# Varying a minibinder along the edge of an acylphosphatase sheet

A tryptophan sat on the face of a β-sheet in the target, an acylphosphatase from Synergistales. Beside it ran an edge strand, whose backbone was available to pair with another protein. The starting design, a 68-residue minibinder, laid its first strand along that edge and a helix across the tryptophan.

Target sequence: MPLSAHLWLSGRVQGVAFRYYAAVKAKELGVSGYIRNLDDGRVEILVQGEPKAVDDMIKWCRKGPPYAIVKDVVLIYEEPDPKLATFQVKG

Starting binder sequence: ESRRFLAIIWTNDEDGEHAAIAYVNPDGTIDLDEFRDEDGRPLPPAILARAVRILRAAFRRLAARRAQ

The predicted pose of the binder on its target:
Amino acid sequence: MPLSAHLWLSGRVQGVAFRYYAAVKAKELGVSGYIRNLDDGRVEILVQGEPKAVDDMIKWCRKGPPYAIVKDVVLIYEEPDPKLATFQVKG
Amino acid sequence: ESRRFLAIIWTNDEDGEHAAIAYVNPDGTIDLDEFRDEDGRPLPPAILARAVRILRAAFRRLAARRAQ
């Protein structure tokens, strides 16, 4: 059964290529969803897929790319969206 | 009854990493007595207050998007 995890990250998370590295990691793990920067400086990520893959993606997001400093993370599990097939980089 | 959402909040500051685990009702309300750390213990008041604020802000944005 697929799992859907919605995350909001704060810290030094914009301007560190978070979206690029997340897309690479998502493809590696085989998860769908999206990532985008928010106007308040946070990063929003939705991760959907096999439970183990989603868990691995969440762990990666808590660390982020090399120059990121992730401070606060909110994770909320949601109902999977069966229409999500890819991992998209949004705004 | 509508399903509750499992929420996990990690905060990371100079004093270390803190975790809070809670369940959010579908209407966005939170049962504050049910917040726990990863070991199942009650949170210190300052950590609880921060976790609640962060969670409510995130959930409010989610609810606003779903209303679209």

All structures and binding effects described here were computed, and none were measured. Each design was made from the baseline, meaning the best design up to that point, and compared with it.

## Tyrosine in place of Arg3

Binder Arg3 lay in a loop and only grazed target Glu79. After the mutation to tyrosine, predicted affinity for the target was lower. The ring found no lasting partner, and removing a positive charge near the glutamate may have cost some attraction.

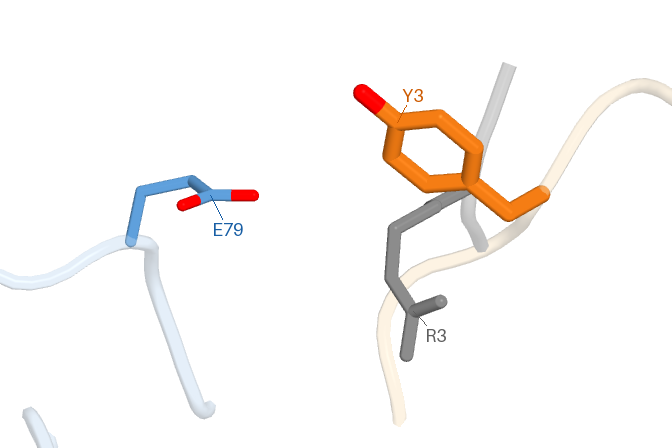
Tyrosine (orange) in place of Arg3 (gray), with target Glu79 (blue). Dashes in these pictures mark polar contacts in a single prediction; the text counts only contacts that most of the models share.

## Alanine in place of Ile9

Ile9, on the binder's first strand, rested against target Val74. With alanine there, modelled binding suffered. The methyl group hardly reached target Val73 and Val74, and binder Leu55 lost contact with target Ile76, suggesting that the nonpolar patch was left underfilled.

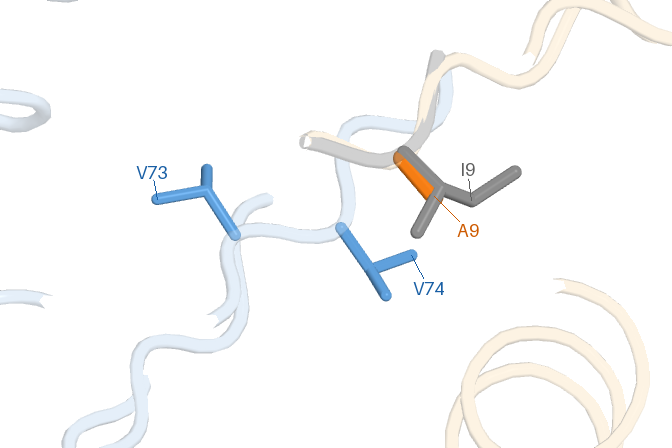
Alanine in place of Ile9, with target Val73 and Val74.

## Tyrosine in place of Asn12

Further along that strand, Asn12 lay against target Lys71 and shared a backbone hydrogen bond with it. For the tyrosine variant, predicted affinity rose, and it became the baseline.

Tyr12 stayed against the lysine, perhaps offering a broader surface for its long carbon chain. The contacts did not fully explain the gain: the backbone bond disappeared, as did binder Trp10's contact with target Ile58 and binder Arg66's salt bridge to target Glu78.

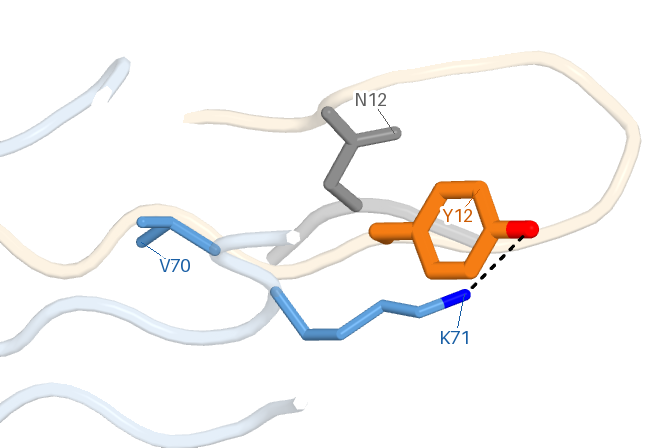
Tyrosine in place of Asn12, with target Val70 and Lys71.

## Glutamate in place of Ile8

Binder Ile8 leaned on target Leu75, with their backbones hydrogen-bonded across the paired strands. The glutamate variant underperformed the baseline in predicted binding. Both interactions survived, and neighboring residues even gained contacts, so the likely cost was placing a charge beside a nonpolar leucine.

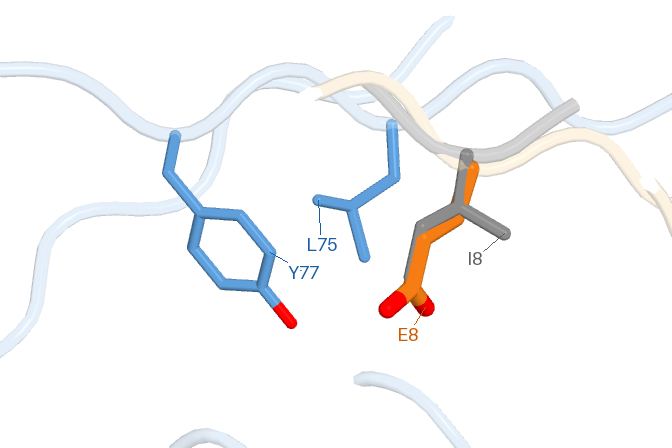
Glutamate in place of Ile8, with target Leu75 and Tyr77.

## Tyrosine in place of Ile8

The same isoleucine opposite target Leu75 was next exchanged for tyrosine. After this mutation, computed affinity was about the same, and Ile8 stayed. The tyrosine preserved the original interactions and also reached target Tyr77, but the added surface brought no evident benefit.

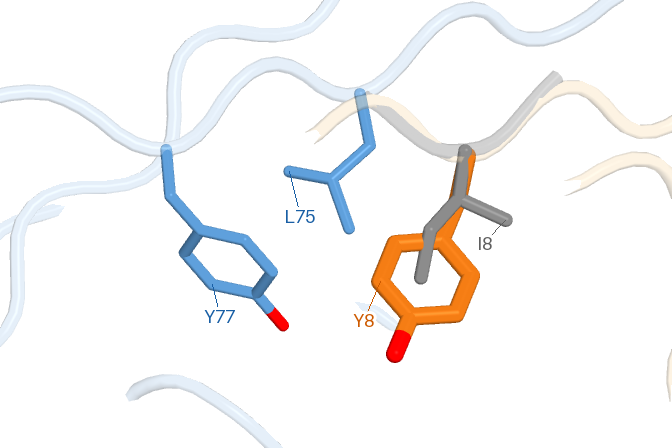
Tyrosine in place of Ile8, with target Leu75 and Tyr77.

## Tyrosine in place of Phe5

Phe5, early in the binder's first strand, sat against target Ile76. With tyrosine there, predicted binding was essentially unaffected, so the baseline stood. The new ring touched target Glu78 as well as Ile76, and apparently served much as the old one had.

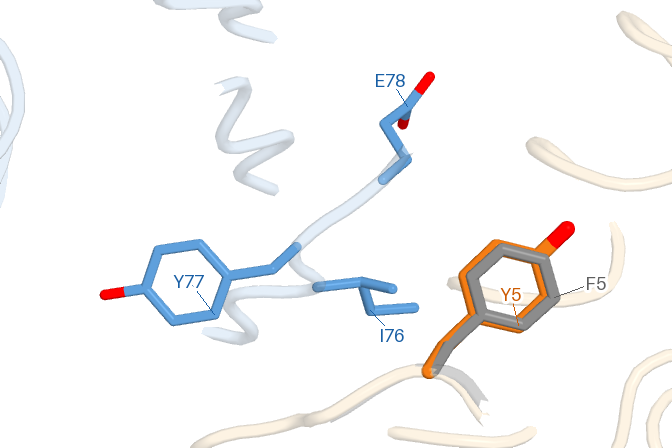
Tyrosine in place of Phe5, with target Ile76, Tyr77 and Glu78.

## Valine in place of Ile8

Valine shortened the binder side chain facing target Leu75 by one carbon. For this variant, expected affinity stayed roughly level, and isoleucine was retained. The backbone bond and leucine contact both persisted, suggesting that a smaller nonpolar group was enough.

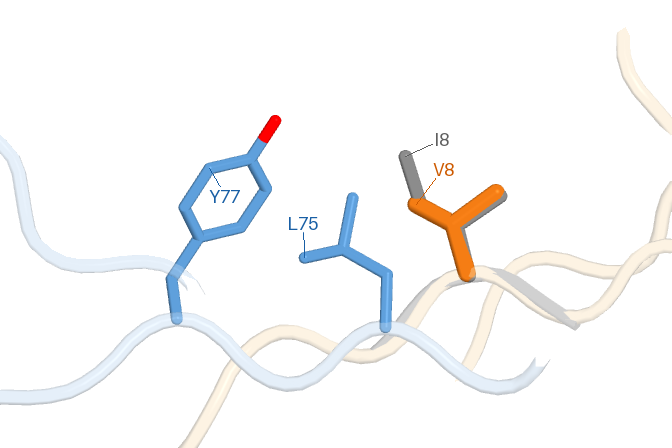
Valine in place of Ile8, with target Leu75 and Tyr77.

## Leucine in place of Phe59

On the binder's helix, Phe59 made only glancing contact with target Ile76. The leucine variant outperformed the baseline in modelled binding and was carried forward alongside Tyr12.

Leu59 settled against Ile76, while binder Phe5 gained contacts with target Tyr77, Glu78 and Glu79. A compact, branched side chain probably fitted this space more easily than a rigid ring.

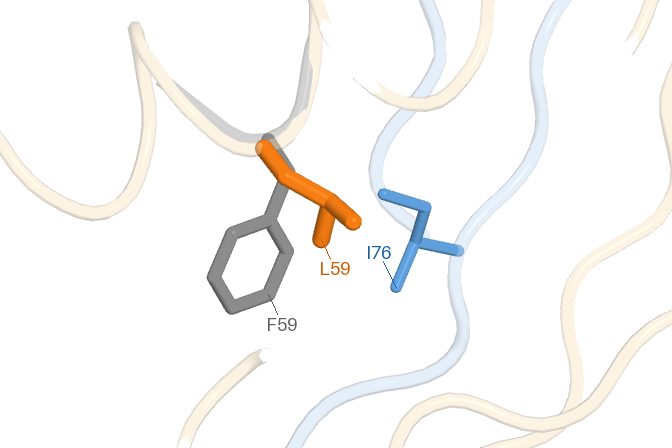
Leucine in place of Phe59, with target Ile76.

## Phenylalanine in place of Trp10

Binder Trp10 spanned Val73 and Leu75 on the target's edge strand and Arg62 on a target helix, with a backbone hydrogen bond to Val73. After the mutation to phenylalanine, predicted affinity was much lower.

The smaller ring lost Leu75 but kept the other partners, and binder Phe5 shifted back to target Ile76. Tryptophan's double ring seemed necessary to cover the full width between strand and helix.

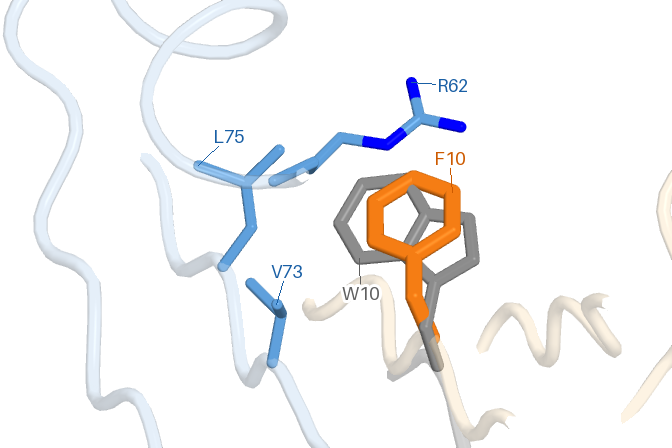
Phenylalanine in place of Trp10, with target Arg62, Val73 and Leu75.

## Valine in place of Ile8, with Leu59 present

Ile8 still faced target Leu75 in the baseline containing Leu59. With valine substituted in this setting, computed binding was largely unaffected, and the mutation was not kept. The backbone bond and nonpolar contact again held, so isoleucine's extra carbon appeared dispensable.

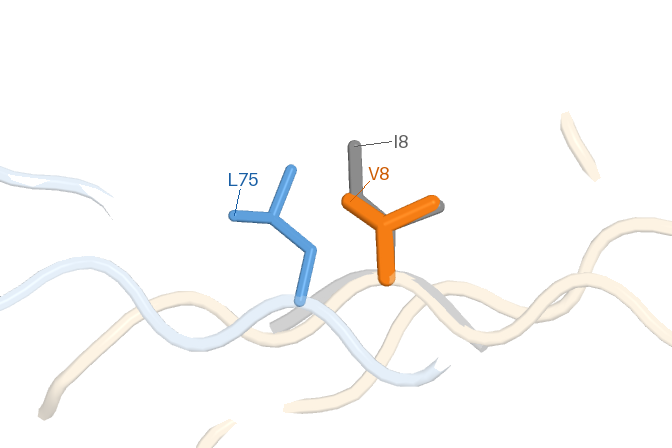
Valine in place of Ile8, with target Leu75.

## Isoleucine in place of Leu55

Leu55 reached from the binder's helix to target Ile76. For the isoleucine variant, predicted affinity fell. The new side chain left Ile76 and merely brushed target Val74, while contacts along the binder's strand rearranged. Branching closer to the backbone probably made it a poorer fit in these surroundings.

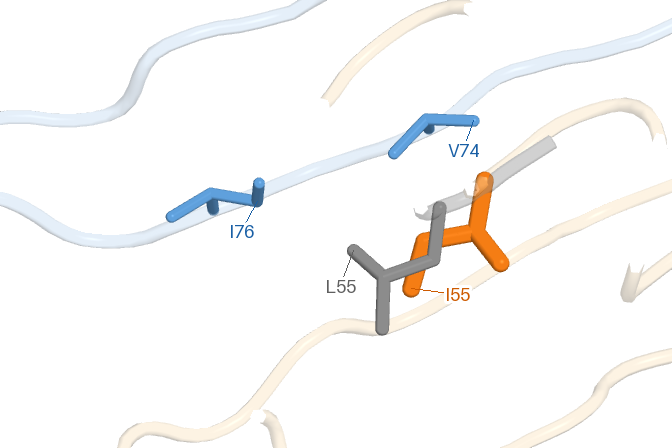
Isoleucine in place of Leu55, with target Val74 and Ile76.

## Arginine in place of Phe5

In this baseline, binder Phe5 lay across target Tyr77, Glu78 and Glu79. The arginine variant bettered the baseline in predicted binding, and Arg5 joined Tyr12 and Leu59.

Arg5 rested against target Ile76. Its positive charge may have suited the nearby glutamates in a way that neither phenylalanine nor tyrosine could, although no salt bridge appeared.

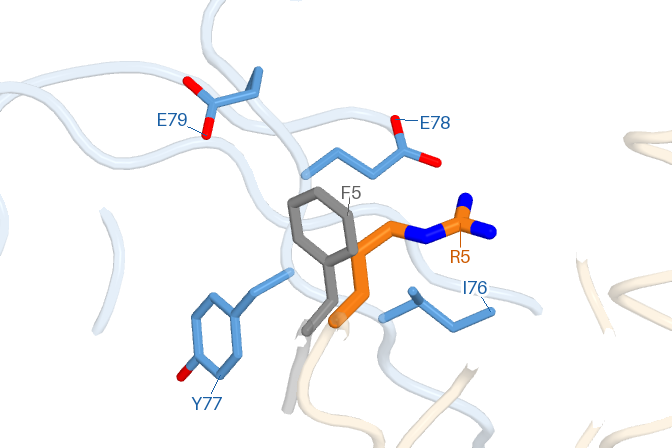
Arginine in place of Phe5, with target Ile76, Tyr77, Glu78 and Glu79.

## Asparagine in place of Ile8

Asparagine put a small polar amide where binder Ile8 met target Leu75. After this mutation, modelled affinity was far lower.

The local interactions remained, but binder Arg5 lost target Ile76, and binder Leu6 lost both its backbone bond and its packing with target Tyr77. Asparagine is a poor strand former and may have loosened this end of the pairing.

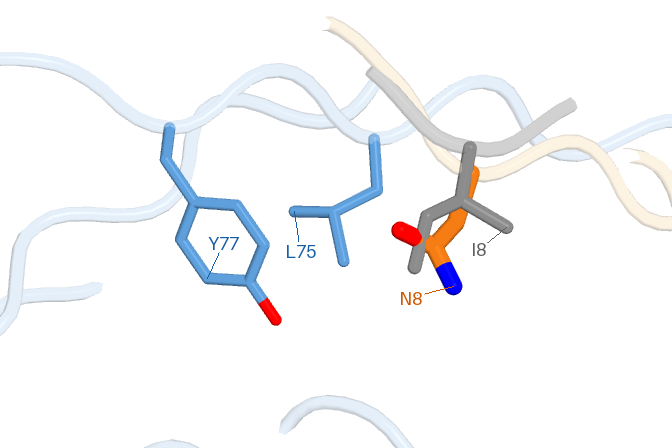
Asparagine in place of Ile8, with target Leu75 and Tyr77.

## Valine in place of Arg65

Near the end of the binder's helix, Arg65 sat close to another positive charge, target Arg36. With valine there, predicted binding was little changed, and arginine stayed. Valine made no consistent target contact, so any relief from repulsion may have been offset by losing reach to other polar groups.

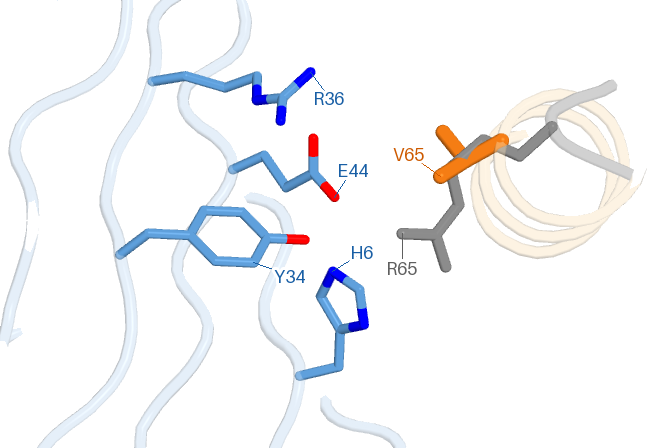
Valine in place of Arg65, with target His6, Tyr34, Arg36 and Glu44.

## Tyrosine in place of Ile9

Tyrosine brought a large ring to the spot where binder Ile9 covered target Val74. For this variant, computed affinity fell sharply. Tyr9 instead lay against target Asp72 and hydrogen-bonded to it. The ring was probably too bulky for the original space, and the polar bond seemed a poor exchange for the valine contact.

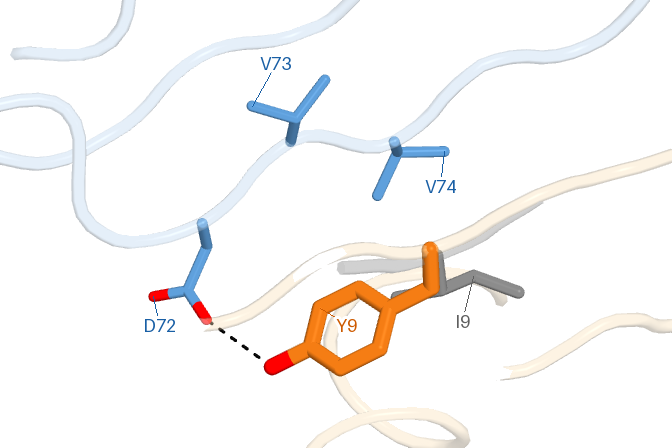
Tyrosine in place of Ile9, with target Asp72, Val73 and Val74.

## Alanine in place of Ile54

Ile54, on the binder's helix, pressed against target Asp72 and Val74. The alanine variant outperformed the baseline in predicted binding and replaced it.

Ala54 scarcely touched either residue, but other contacts formed. Binder Trp10 reached target Ile58, and binder Tyr12 and Arg50 hydrogen-bonded to the backbone of target Lys71. Less bulk beside the aspartate may have let the surfaces settle together, though these same contacts had also appeared in less favored designs.

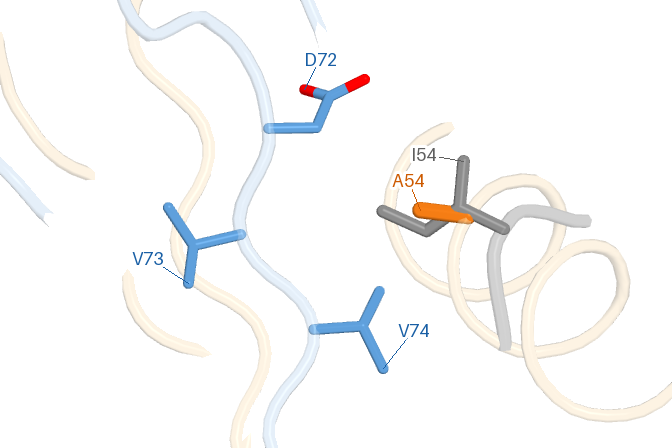
Alanine in place of Ile54, with target Asp72, Val73 and Val74.

## Lysine in place of Arg65

Binder Arg65 now formed a hydrogen bond to target Tyr34 and a salt bridge to target Glu44, while remaining near target Arg36. After the mutation to lysine, expected affinity was about the same, and the baseline stood. Lysine reproduced those interactions, which likely explained the tie, and binder Arg61 also touched target Trp8.

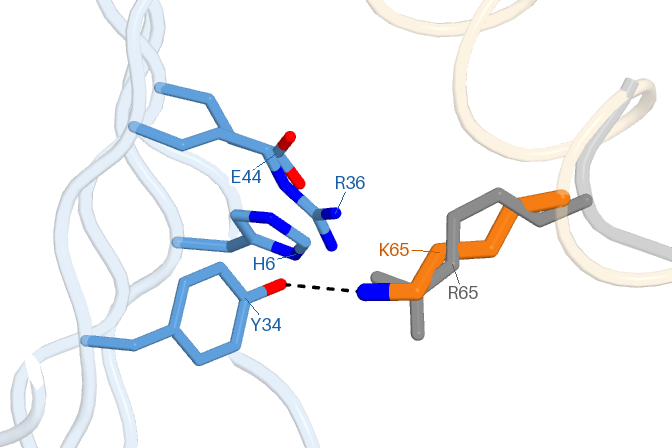
Lysine in place of Arg65, with target His6, Tyr34, Arg36 and Glu44.

## Isoleucine in place of Leu55, with Ala54 present

Binder Leu55 still met target Ile76, but now had alanine as its neighbor. With isoleucine substituted here, modelled binding was essentially unaffected, and leucine was retained.

This time Ile55 made fuller contact with target Val74, while binder Val24 reached Ile76. The room opened by Ala54 may have removed the earlier penalty, although the baseline had also acquired Arg5 in between.

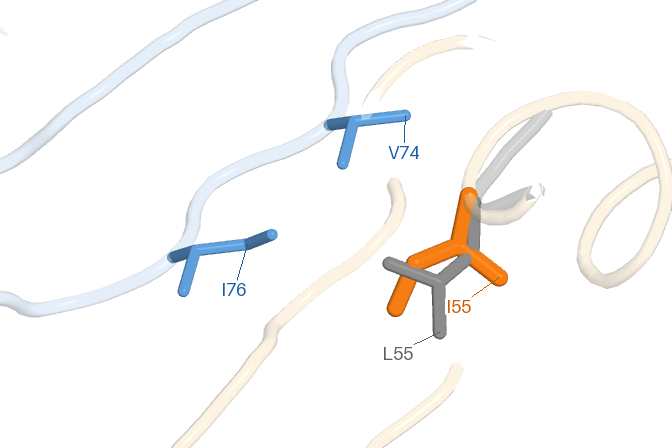
Isoleucine in place of Leu55, with target Val74 and Ile76.

## Valine in place of Ile9

Valine trimmed a carbon from binder Ile9, the strand residue against target Val74. For this variant, predicted affinity stayed about level, and the baseline was unchanged. Unlike alanine or tyrosine, valine maintained that contact, presumably because it kept a similar branched shape.

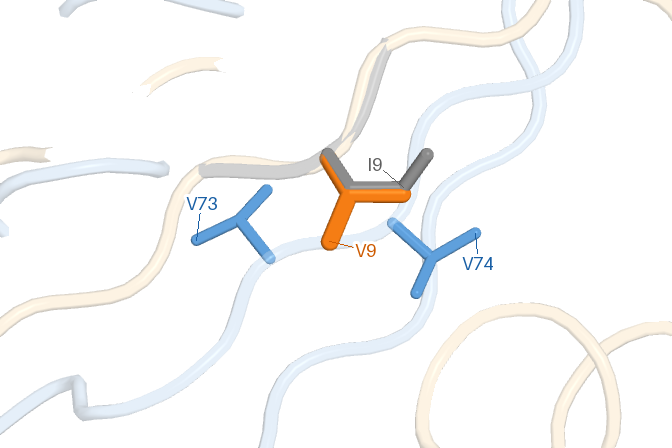
Valine in place of Ile9, with target Val73 and Val74.

## The resulting design

The best design overall carried arginine in place of Phe5, tyrosine in place of Asn12, alanine in place of Ile54 and leucine in place of Phe59. Its predicted binding was far better than that of the start, and its interface was modelled with confidence.

Final binder sequence: ESRRRLAIIWTYDEDGEHAAIAYVNPDGTIDLDEFRDEDGRPLPPAILARAVRALRAALRRLAARRAQ

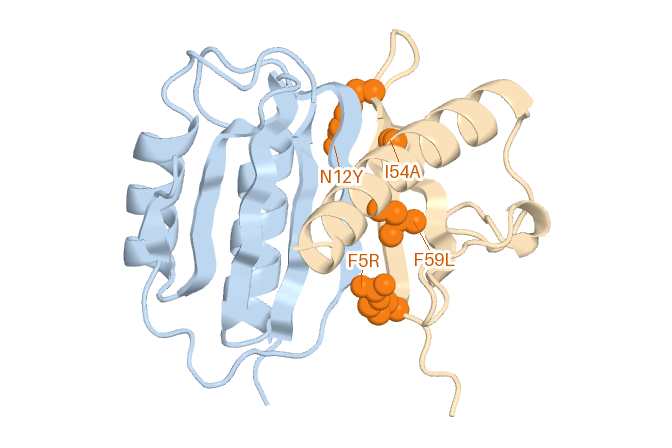
The whole final complex, with the target in pale blue, the binder in pale orange and the side chains that differ from the start as orange spheres.

## What this target wanted from a binder

The predictions favored a binder strand paired with the target's edge, with backbone bonds from binder positions 6, 8, 10 and 12 to target Tyr77, Leu75, Val73 and Lys71, respectively. Position 10 called for tryptophan, bridging to target Ile58 and Arg62, and phenylalanine fell far short. Position 9 suited isoleucine or valine against target Val74, but neither tiny alanine nor bulky tyrosine. Position 8 accepted isoleucine, valine or tyrosine, while glutamate and especially asparagine were residues to avoid. At the strand's ends, tyrosine was preferred at 12, where it ultimately hydrogen-bonded to target Arg62, and arginine at 5. The nearby binder Arg3 was better kept than changed to tyrosine.

On the binder's helix, the predictions favored fit over size: alanine at 54, and leucines at 55 and 59 against target Ile76, with isoleucine at 55 tolerated in only one setting. Binder Ala58 and Leu62 covered target Trp8 but were never varied, and position 65 was indifferent to the substitutions tried. Overall, the models preferred unbroken strand pairing and well-sized nonpolar side chains around target Val74, Leu75 and Ile76.